# Mutating a nanobody against a fungal DRBM domain

The target is a DRBM domain-containing protein from the fungus Hydnum rufescens UP504, and the sequence used here may be just one domain of it.

Target sequence: MSSSHPSVTKAGEHIRLLNKCLRRSKRELRWKEESIEVSAHQKSTRWQATAIVDGDPLGSGSGGQLKVAKDQAAREALIKLGIIEGPKCVTV

The binding site combines a helical face, running from target Glu13 to Ser25, with neighboring loops and the stretch from Leu81 to Glu85. The binder is a 120-residue nanobody, numbered sequentially along its chain, as is the target.

Starting nanobody: EVQLAESGGGLVEPGGSLRLSCAASGRTLLIPLMGWGRQAPGKQRELVATIYYVGSTHYVDSVKGRFTISRDNAKNTVYLQMNSLKPEDTAVYYCNAISLGPGGGVEDSWGQGTQVTVSS

Computed backbone of the complex, before any changes:
């Protein structure tokens, strides 16, 4: 009954899982990657990433490092594809 | 580590049917993807079908409409129903799983294989 999924918590592990599952299923994964300077005075940069599966943007993410942004995007894509389940009962 | 045990292979006449089963066991938190590959003599292993945890399926063109993959998540078991079998389907069929271990590591595992022979 329980379909509890352990959340892959390390940065990069959602990317790795997504790559493996999509490659195994012969589906295409592409990335849209953008950087945005948040403050010139603080010299900080924010990354945005979108996971595009067979031409469909299925996940997005952001963070101070590209890898973090991509991992968040990969997690959303994994959930939308049904490869893993999202959080139960906590999501609206 | 995930262990995969295939069964259901055999000898069948052209046009016949077989149902393969593969049970996954071992230390794992989830198996996001299960599937089947096959390897004919003298050829490279090719993917046949895959199924995601929530049931979404994918097939190679040569088996579409003839083969059906399904899974029972409570038993960590994947099935391949093979109908309208042809001599070119003759191969060793291998179970595949992409799984998550307790530490969140991603593992790509293959079984030992089961022989399917289609011949008159």
């Amino acid at each position: 009954m329980s379909s509890s999924h352990p959340s892959v918590t390390k940065a990069g592990e959602h990317i790795r899982l997504l790559n493996k599952c999509l490659r195994r299923s012969k589906r295409e994964l592409r990335w849209k990657e953008e950087s945005i300077e948040v403050s010139a005075h603080q010299k900080s940069t924010r990354w945005q990433a979108t996971a595009i599966v067979d031409g469909d943007p299925l996940g997005s993410g952001s963070g101070g490092q590209l890898k973090v942004a991509k991992d968040q995007a990969a997690r959303e894509a994994l959930i939308k594809l049904g490869i893993i389940e999202g959080p139960k009962c906590v999501t609206v | 580590e995930v262990q995969l045990a295939e069964s259901g292979g055999g000898l069948v006449e052209p046009g016949g049917s077989l149902r393969l089963s593969c049970a996954a066991s071992g230390r794992t938190l989830l198996i996001p993807l299960m599937g089947w590959g096959r390897q004919a003599p003298g050829k490279q292993r090719e993917l046949v079908a895959t199924i995601y945890y929530v049931g979404s399926t994918h097939y190679v063109d040569s088996v579409k409409g003839r083969f059906t993959i399904s899974r029972d998540n409570a038993k960590n078991t994947v099935y391949l129903q093979m109908n309208s079998l042809k001599p070119e389907d003759t191969a060793v069929y291998y179970c595949n799983a992409i799984s998550l271990g307790p530490g969140g590591g991603v593992e790509d595992s293959w079984g030992q294989g089961t022989q399917v022979t289609v011949s008159s």

All structures and binding outcomes here come from computer models, not from measurements. Each step mutates the working design, meaning the best one so far, and is compared with it.

## Step 1: Gly104Ser

Q: Binder Gly104, in CDR3, only brushes target Glu13. What does Gly104Ser do?

A: It is computed to be neutral, and glycine stays. The serine rests against Glu13, but this small added contact seems to count for little.

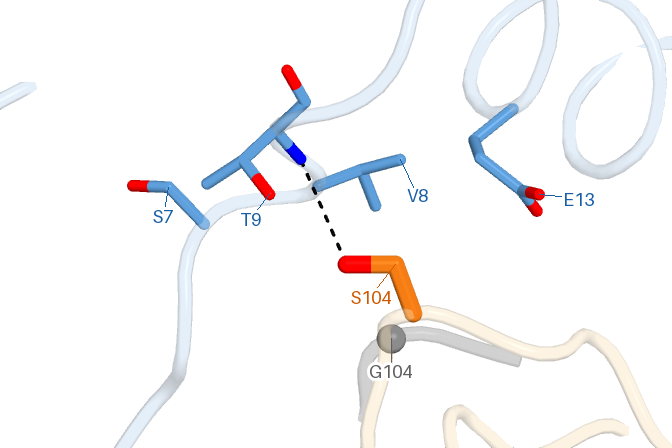
Gly104Ser near target Thr9 and Glu13, with the old side chain in gray, the new one in orange and target residues in blue. The close-ups each come from a single predicted structure, whose polar contacts are dashed; a bond that most other predictions lack is treated as absent in the text.

## Step 2: Leu29Phe

Q: Leu29, in the binder's CDR1, has no lasting contact with the target. How does Leu29Phe fare?

A: The mutation is predicted to strengthen binding and joins the working design. Phe29 has no stable target contact either, so the contacts do not explain the gain.

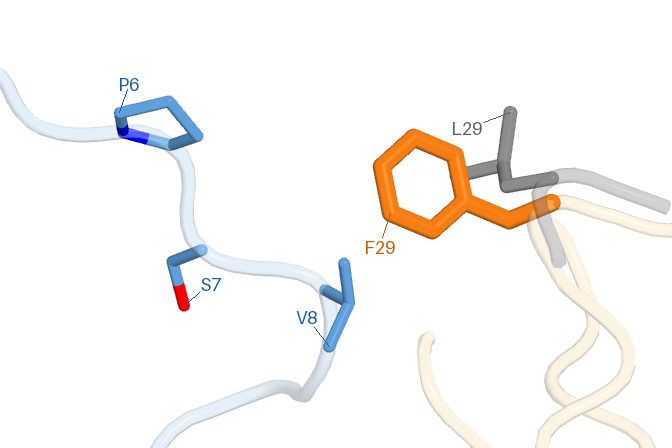
Leu29Phe with target Pro6, Ser7 and Val8.

## Step 3: Tyr52Thr

Q: In CDR2, binder Tyr52 hydrogen-bonds to target Ser25 and lies against Ser25, Leu81 and Ile83. What follows from Tyr52Thr?

A: Affinity is expected to fall, so tyrosine is kept. Threonine retains only the contact with Ile83. It also has a hydroxyl, but is probably too short to reach Ser25 or Leu81.

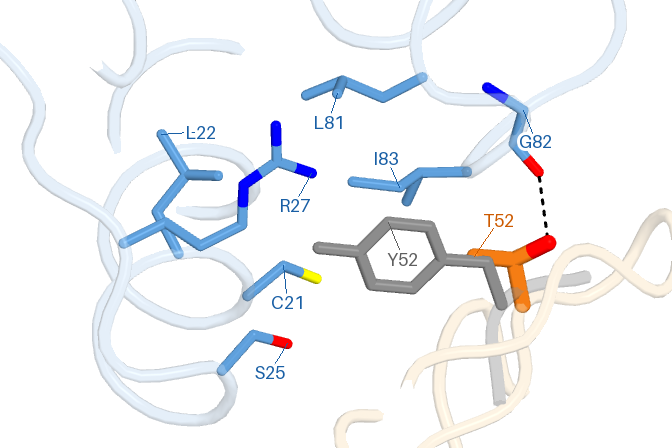
Tyr52Thr with target Ser25, Leu81 and Ile83.

## Step 4: Tyr53Leu

Q: The next binder residue, Tyr53, leans on target Glu85. Does Tyr53Leu make a difference?

A: The two designs perform about equally in silico, and Tyr53 remains. Leucine merely grazes target Gly82 through Glu85, which suggests that the ring's contact with Glu85 contributes little.

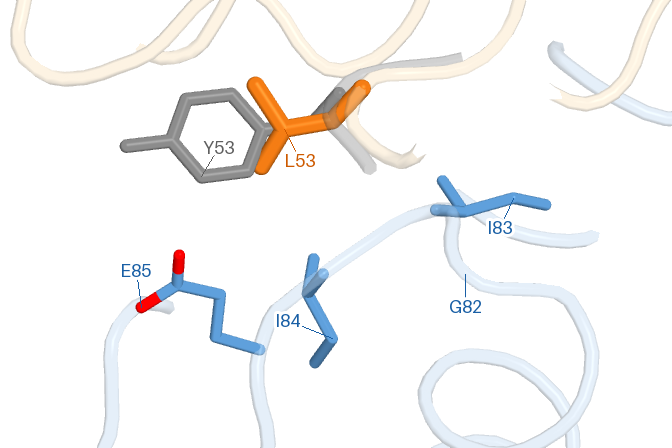
Tyr53Leu beside target Gly82 through Glu85.

## Step 5: Gly104Tyr

Q: Binder Gly104 lightly touches target Lys10 and Glu13 in the working design. What happens with Gly104Tyr?

A: This is computed to be highly unfavorable and is dropped. The modelling finds no reliable way to seat the variant on the target. Since serine was tolerated, the likely problem is the bulk of the ring more than the loss of glycine's flexibility.

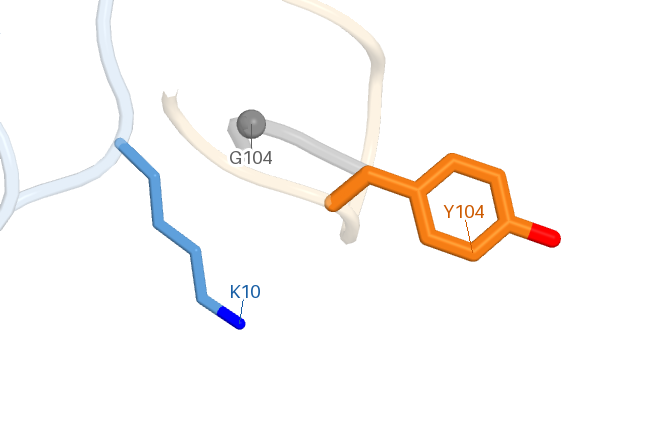
Gly104Tyr, overlaid on the earlier design's pose, near target Lys10.

## Step 6: Asp108Thr

Q: Asp108, in the binder's CDR3, forms a salt bridge with target Arg24. What is the effect of Asp108Thr?

A: It is predicted to weaken binding sharply, and aspartate stays. No dependable binding pose emerges. Uncharged threonine cannot make a salt bridge, and this positive part of the helix probably needs an acidic partner.

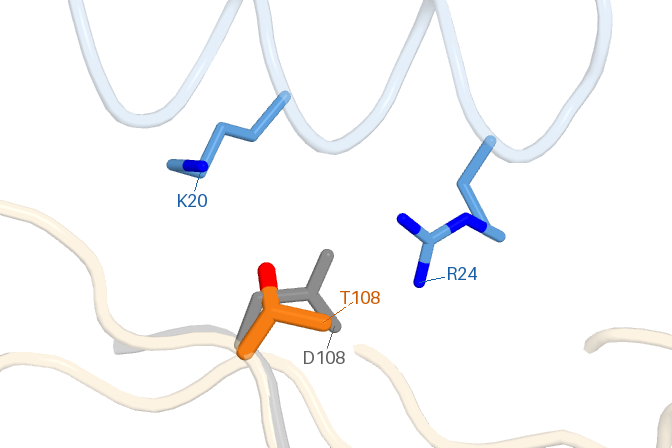
Asp108Thr, overlaid on the earlier design's pose, with target Lys20 and Arg24.

## Step 7: Val106Ile

Q: Binder Val106, also in CDR3, sits against target Leu17. How does Val106Ile compare?

A: It outperforms the working design in silico and is carried forward. Ile106 contacts target Arg16 and Lys20 as well as Leu17, and elsewhere binder Phe29 now meets target Pro6. The extra carbon plausibly improves the fit against the helix, where the long stems of arginine and lysine offer nonpolar surface.

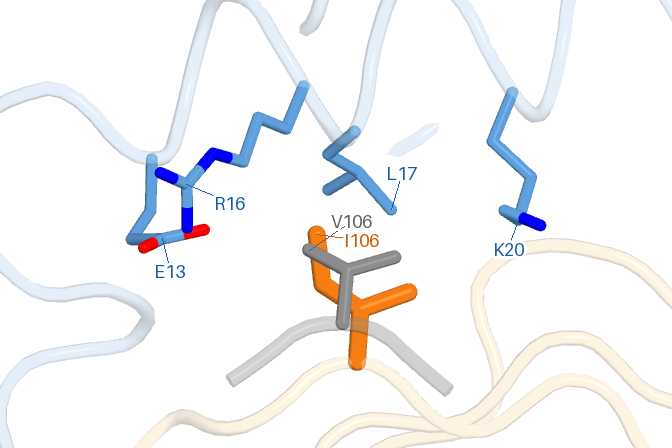
Val106Ile with target Arg16, Leu17 and Lys20.

## Step 8: Gly103Arg

Q: Gly103, in the binder's CDR3, makes only glancing contact with target Lys10. What comes of Gly103Arg?

A: Predicted binding is essentially unchanged, so glycine is retained. The arginine finds no regular partner on the target and may point into solvent. Binder Phe29 loses its contact with target Pro6, and binder Leu100 its contact with target Val8, at no evident cost.

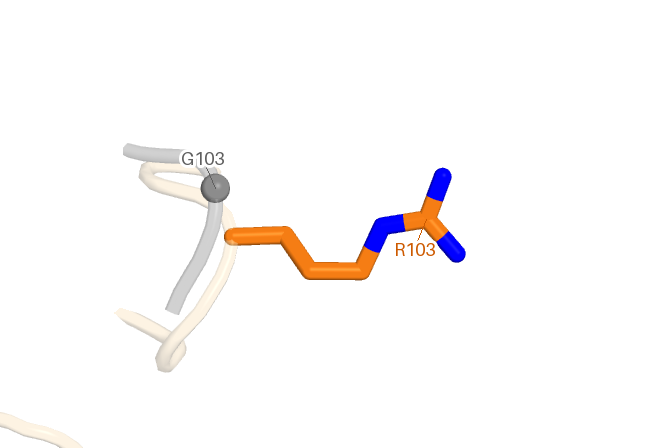
Gly103Arg, with no target residue near enough to be drawn.

## Step 9: Tyr52His

Q: Binder Tyr52 still hydrogen-bonds to target Ser25 and touches Leu81 and Ile83. Where does Tyr52His lead?

A: It is expected to reduce affinity greatly and is set aside. The variant cannot be placed on the target with confidence. Histidine, like threonine, is shorter than tyrosine, so the position seems to need both a long reach to Ser25 and a broad nonpolar face. Why histidine fares worse than threonine is unclear.

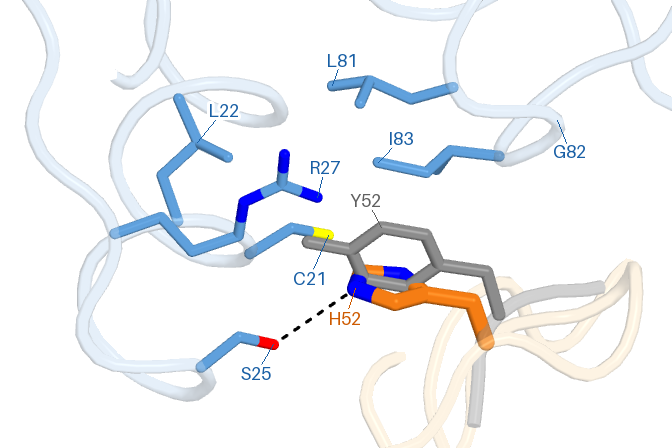
Tyr52His, overlaid on the earlier design's pose, with target Ser25, Leu81 and Ile83.

## Step 10: Leu100Gly

Q: In CDR3, binder Leu100 nestles against target Val8 and Leu17. What does Leu100Gly bring?

A: The variant underperforms by a wide margin in silico, and leucine stays. Its position on the target is uncertain. Removing the side chain probably uncovers a hydrophobic patch, and glycine may also loosen the loop.

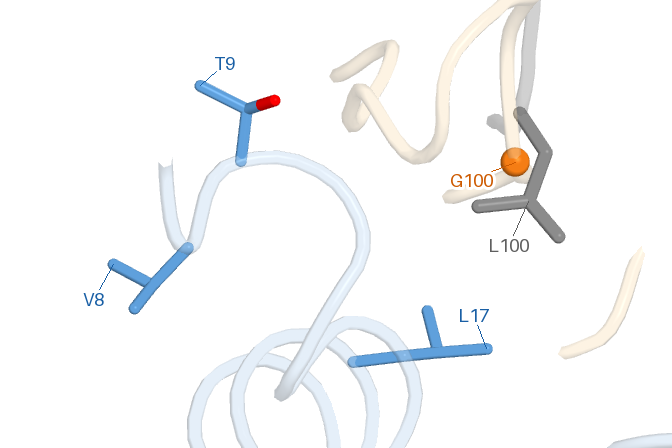
Leu100Gly, overlaid on the earlier design's pose, with target Val8, Thr9 and Leu17.

## Step 11: Leu33Tyr

Q: Leu33, in the binder's CDR1, presses against target Cys21 and Arg24. How does Leu33Tyr turn out?

A: Binding is predicted to weaken substantially, so Leu33 is kept. Tyrosine touches the same target residues, and binder Ser56 gains a hydrogen bond to the backbone of target Leu81. However, binder Thr50 loses its hydrogen bond to target Ser25, and binder Tyr52 no longer packs against that serine. The larger ring may push CDR2 out of position.

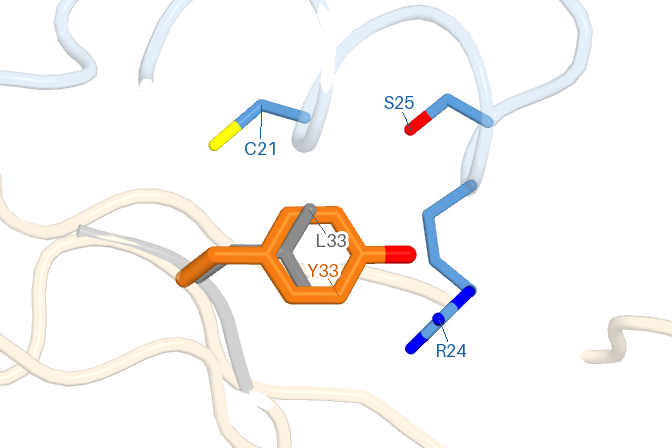
Leu33Tyr with target Cys21, Arg24 and Ser25.

## Step 12: Val54Ala

Q: Binder Val54, in CDR2, touches target Gly82, and their backbones share a hydrogen bond. What results from Val54Ala?

A: It is computed to be favorable and becomes part of the working design. Alanine preserves both interactions with Gly82, while binder His58 gains contact with target Ser25. A backbone hydrogen bond needs no large side chain, and the smaller residue may let CDR2 settle more comfortably.

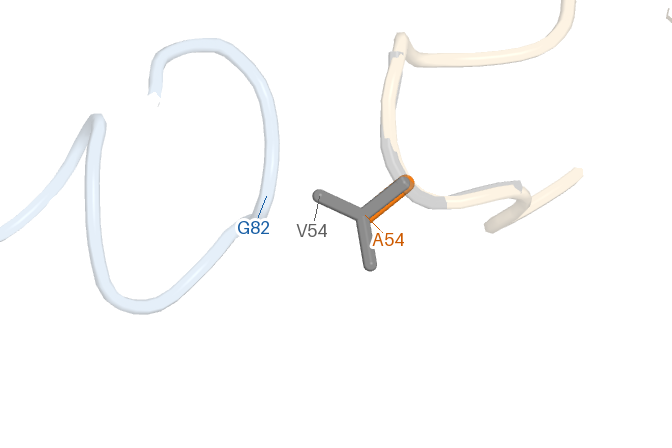
Val54Ala next to target Gly82.

## Step 13: His58Asp

Q: His58, in the binder's CDR2, lies against target Ser25 and Arg27 and hydrogen-bonds to Arg27. What does His58Asp do?

A: A large drop in affinity is expected, and histidine remains. The modelling yields no trustworthy complex. Aspartate could in principle pair with Arg27, but it may lack the reach and flat surface that the ring provides.

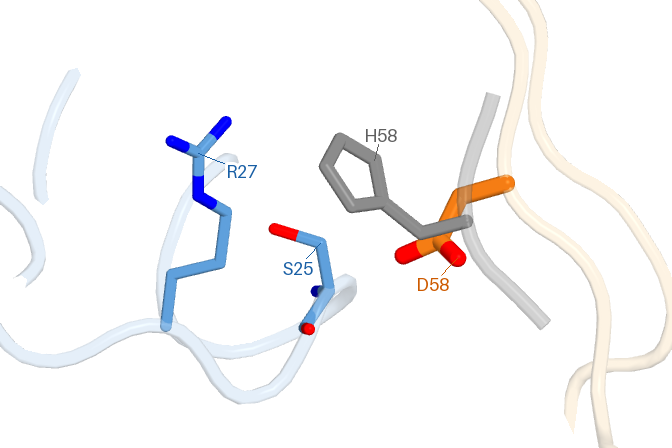
His58Asp, overlaid on the earlier design's pose, with target Ser25 and Arg27.

## Step 14: Gly103Arg

Q: With Ala54 in place, binder Gly103 has no consistent target contact. How does Gly103Arg behave in this setting?

A: It is again computed to be neutral and is not adopted. Arg103 stays free of any lasting contact, and binder His58 loses its packing against target Ser25. The position appears to matter little to the interface.

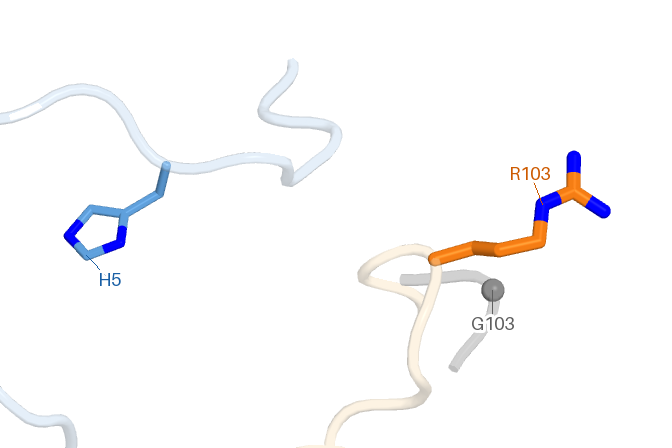
Gly103Arg near target His5.

## Step 15: Tyr53His

Q: Binder Tyr53 now shares a backbone hydrogen bond with target Gly82, and both touches and hydrogen-bonds to Glu85. What is the effect of Tyr53His?

A: The variant runs level with the working design in silico, so tyrosine stays. Histidine keeps the backbone bond but gives up the Glu85 contacts. As with leucine, this suggests those contacts are dispensable.

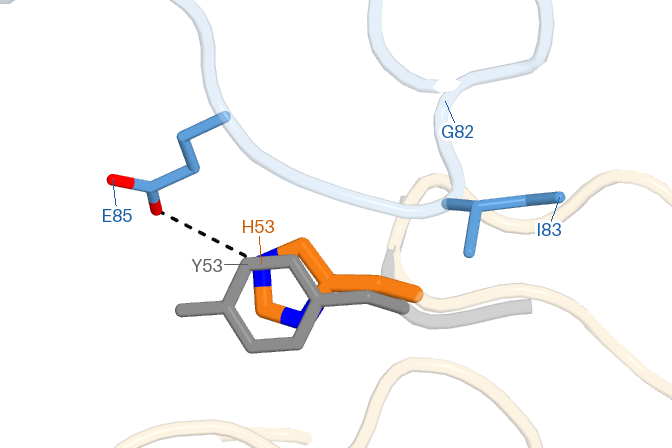
Tyr53His with target Gly82, Ile83 and Glu85.

## Step 16: Ser99Ala

Q: Ser99, in the binder's CDR3, does not regularly touch the target. Does Ser99Ala change anything?

A: No real shift in affinity is expected, and serine is retained. Alanine makes no lasting contact either, so the hydroxyl seems unimportant.

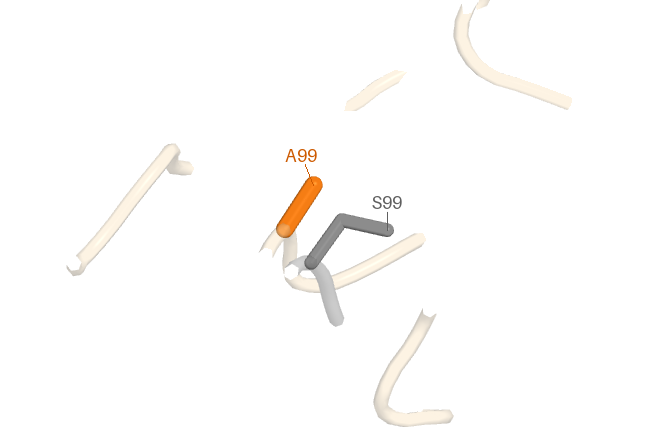
Ser99Ala, with no target residue within drawing range.

## The final design

The best design carries Leu29Phe/Val54Ala/Val106Ile. It far outperforms the starting nanobody in silico, and its interface is predicted with confidence. In this model binder Phe29 rests on target His5 and Pro6.

Final nanobody: EVQLAESGGGLVEPGGSLRLSCAASGRTFLIPLMGWGRQAPGKQRELVATIYYAGSTHYVDSVKGRFTISRDNAKNTVYLQMNSLKPEDTAVYYCNAISLGPGGGIEDSWGQGTQVTVSS

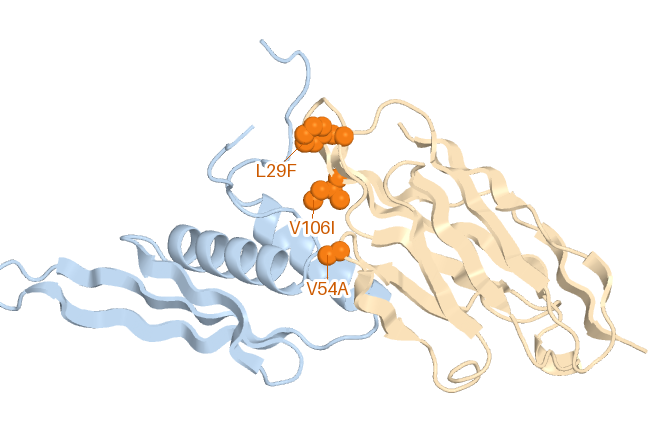
The whole final complex, with the target in pale blue, the binder in pale orange and the side chains that differ from the start as orange spheres.

## What this target wants from a binder

Along the helix, the predictions favor aliphatic side chains: binder Leu33 against target Cys21 and Arg24, Leu100 against Leu17, and Ile106 across Arg16, Leu17 and Lys20. They also favor an acid at binder position 108, where aspartate pairs with target Lys20 and Arg24 in the final model. Binder Asn96 and Ile98 contact Arg24 too, but were not varied.

In CDR2, the models prefer Tyr52 spanning target Ser25, Leu81 and Ile83, His58 beside Ser25 and Arg27, and a small alanine at position 54, whose backbone bonds to target Gly82. Phenylalanine is favored over leucine at binder position 29, while positions 53, 99 and 103 tolerate the substitutions tried.

The predictions argue against tyrosine at binder positions 33 and 104, shorter side chains at 52, aspartate at 58, glycine at 100 and losing the negative charge at 108.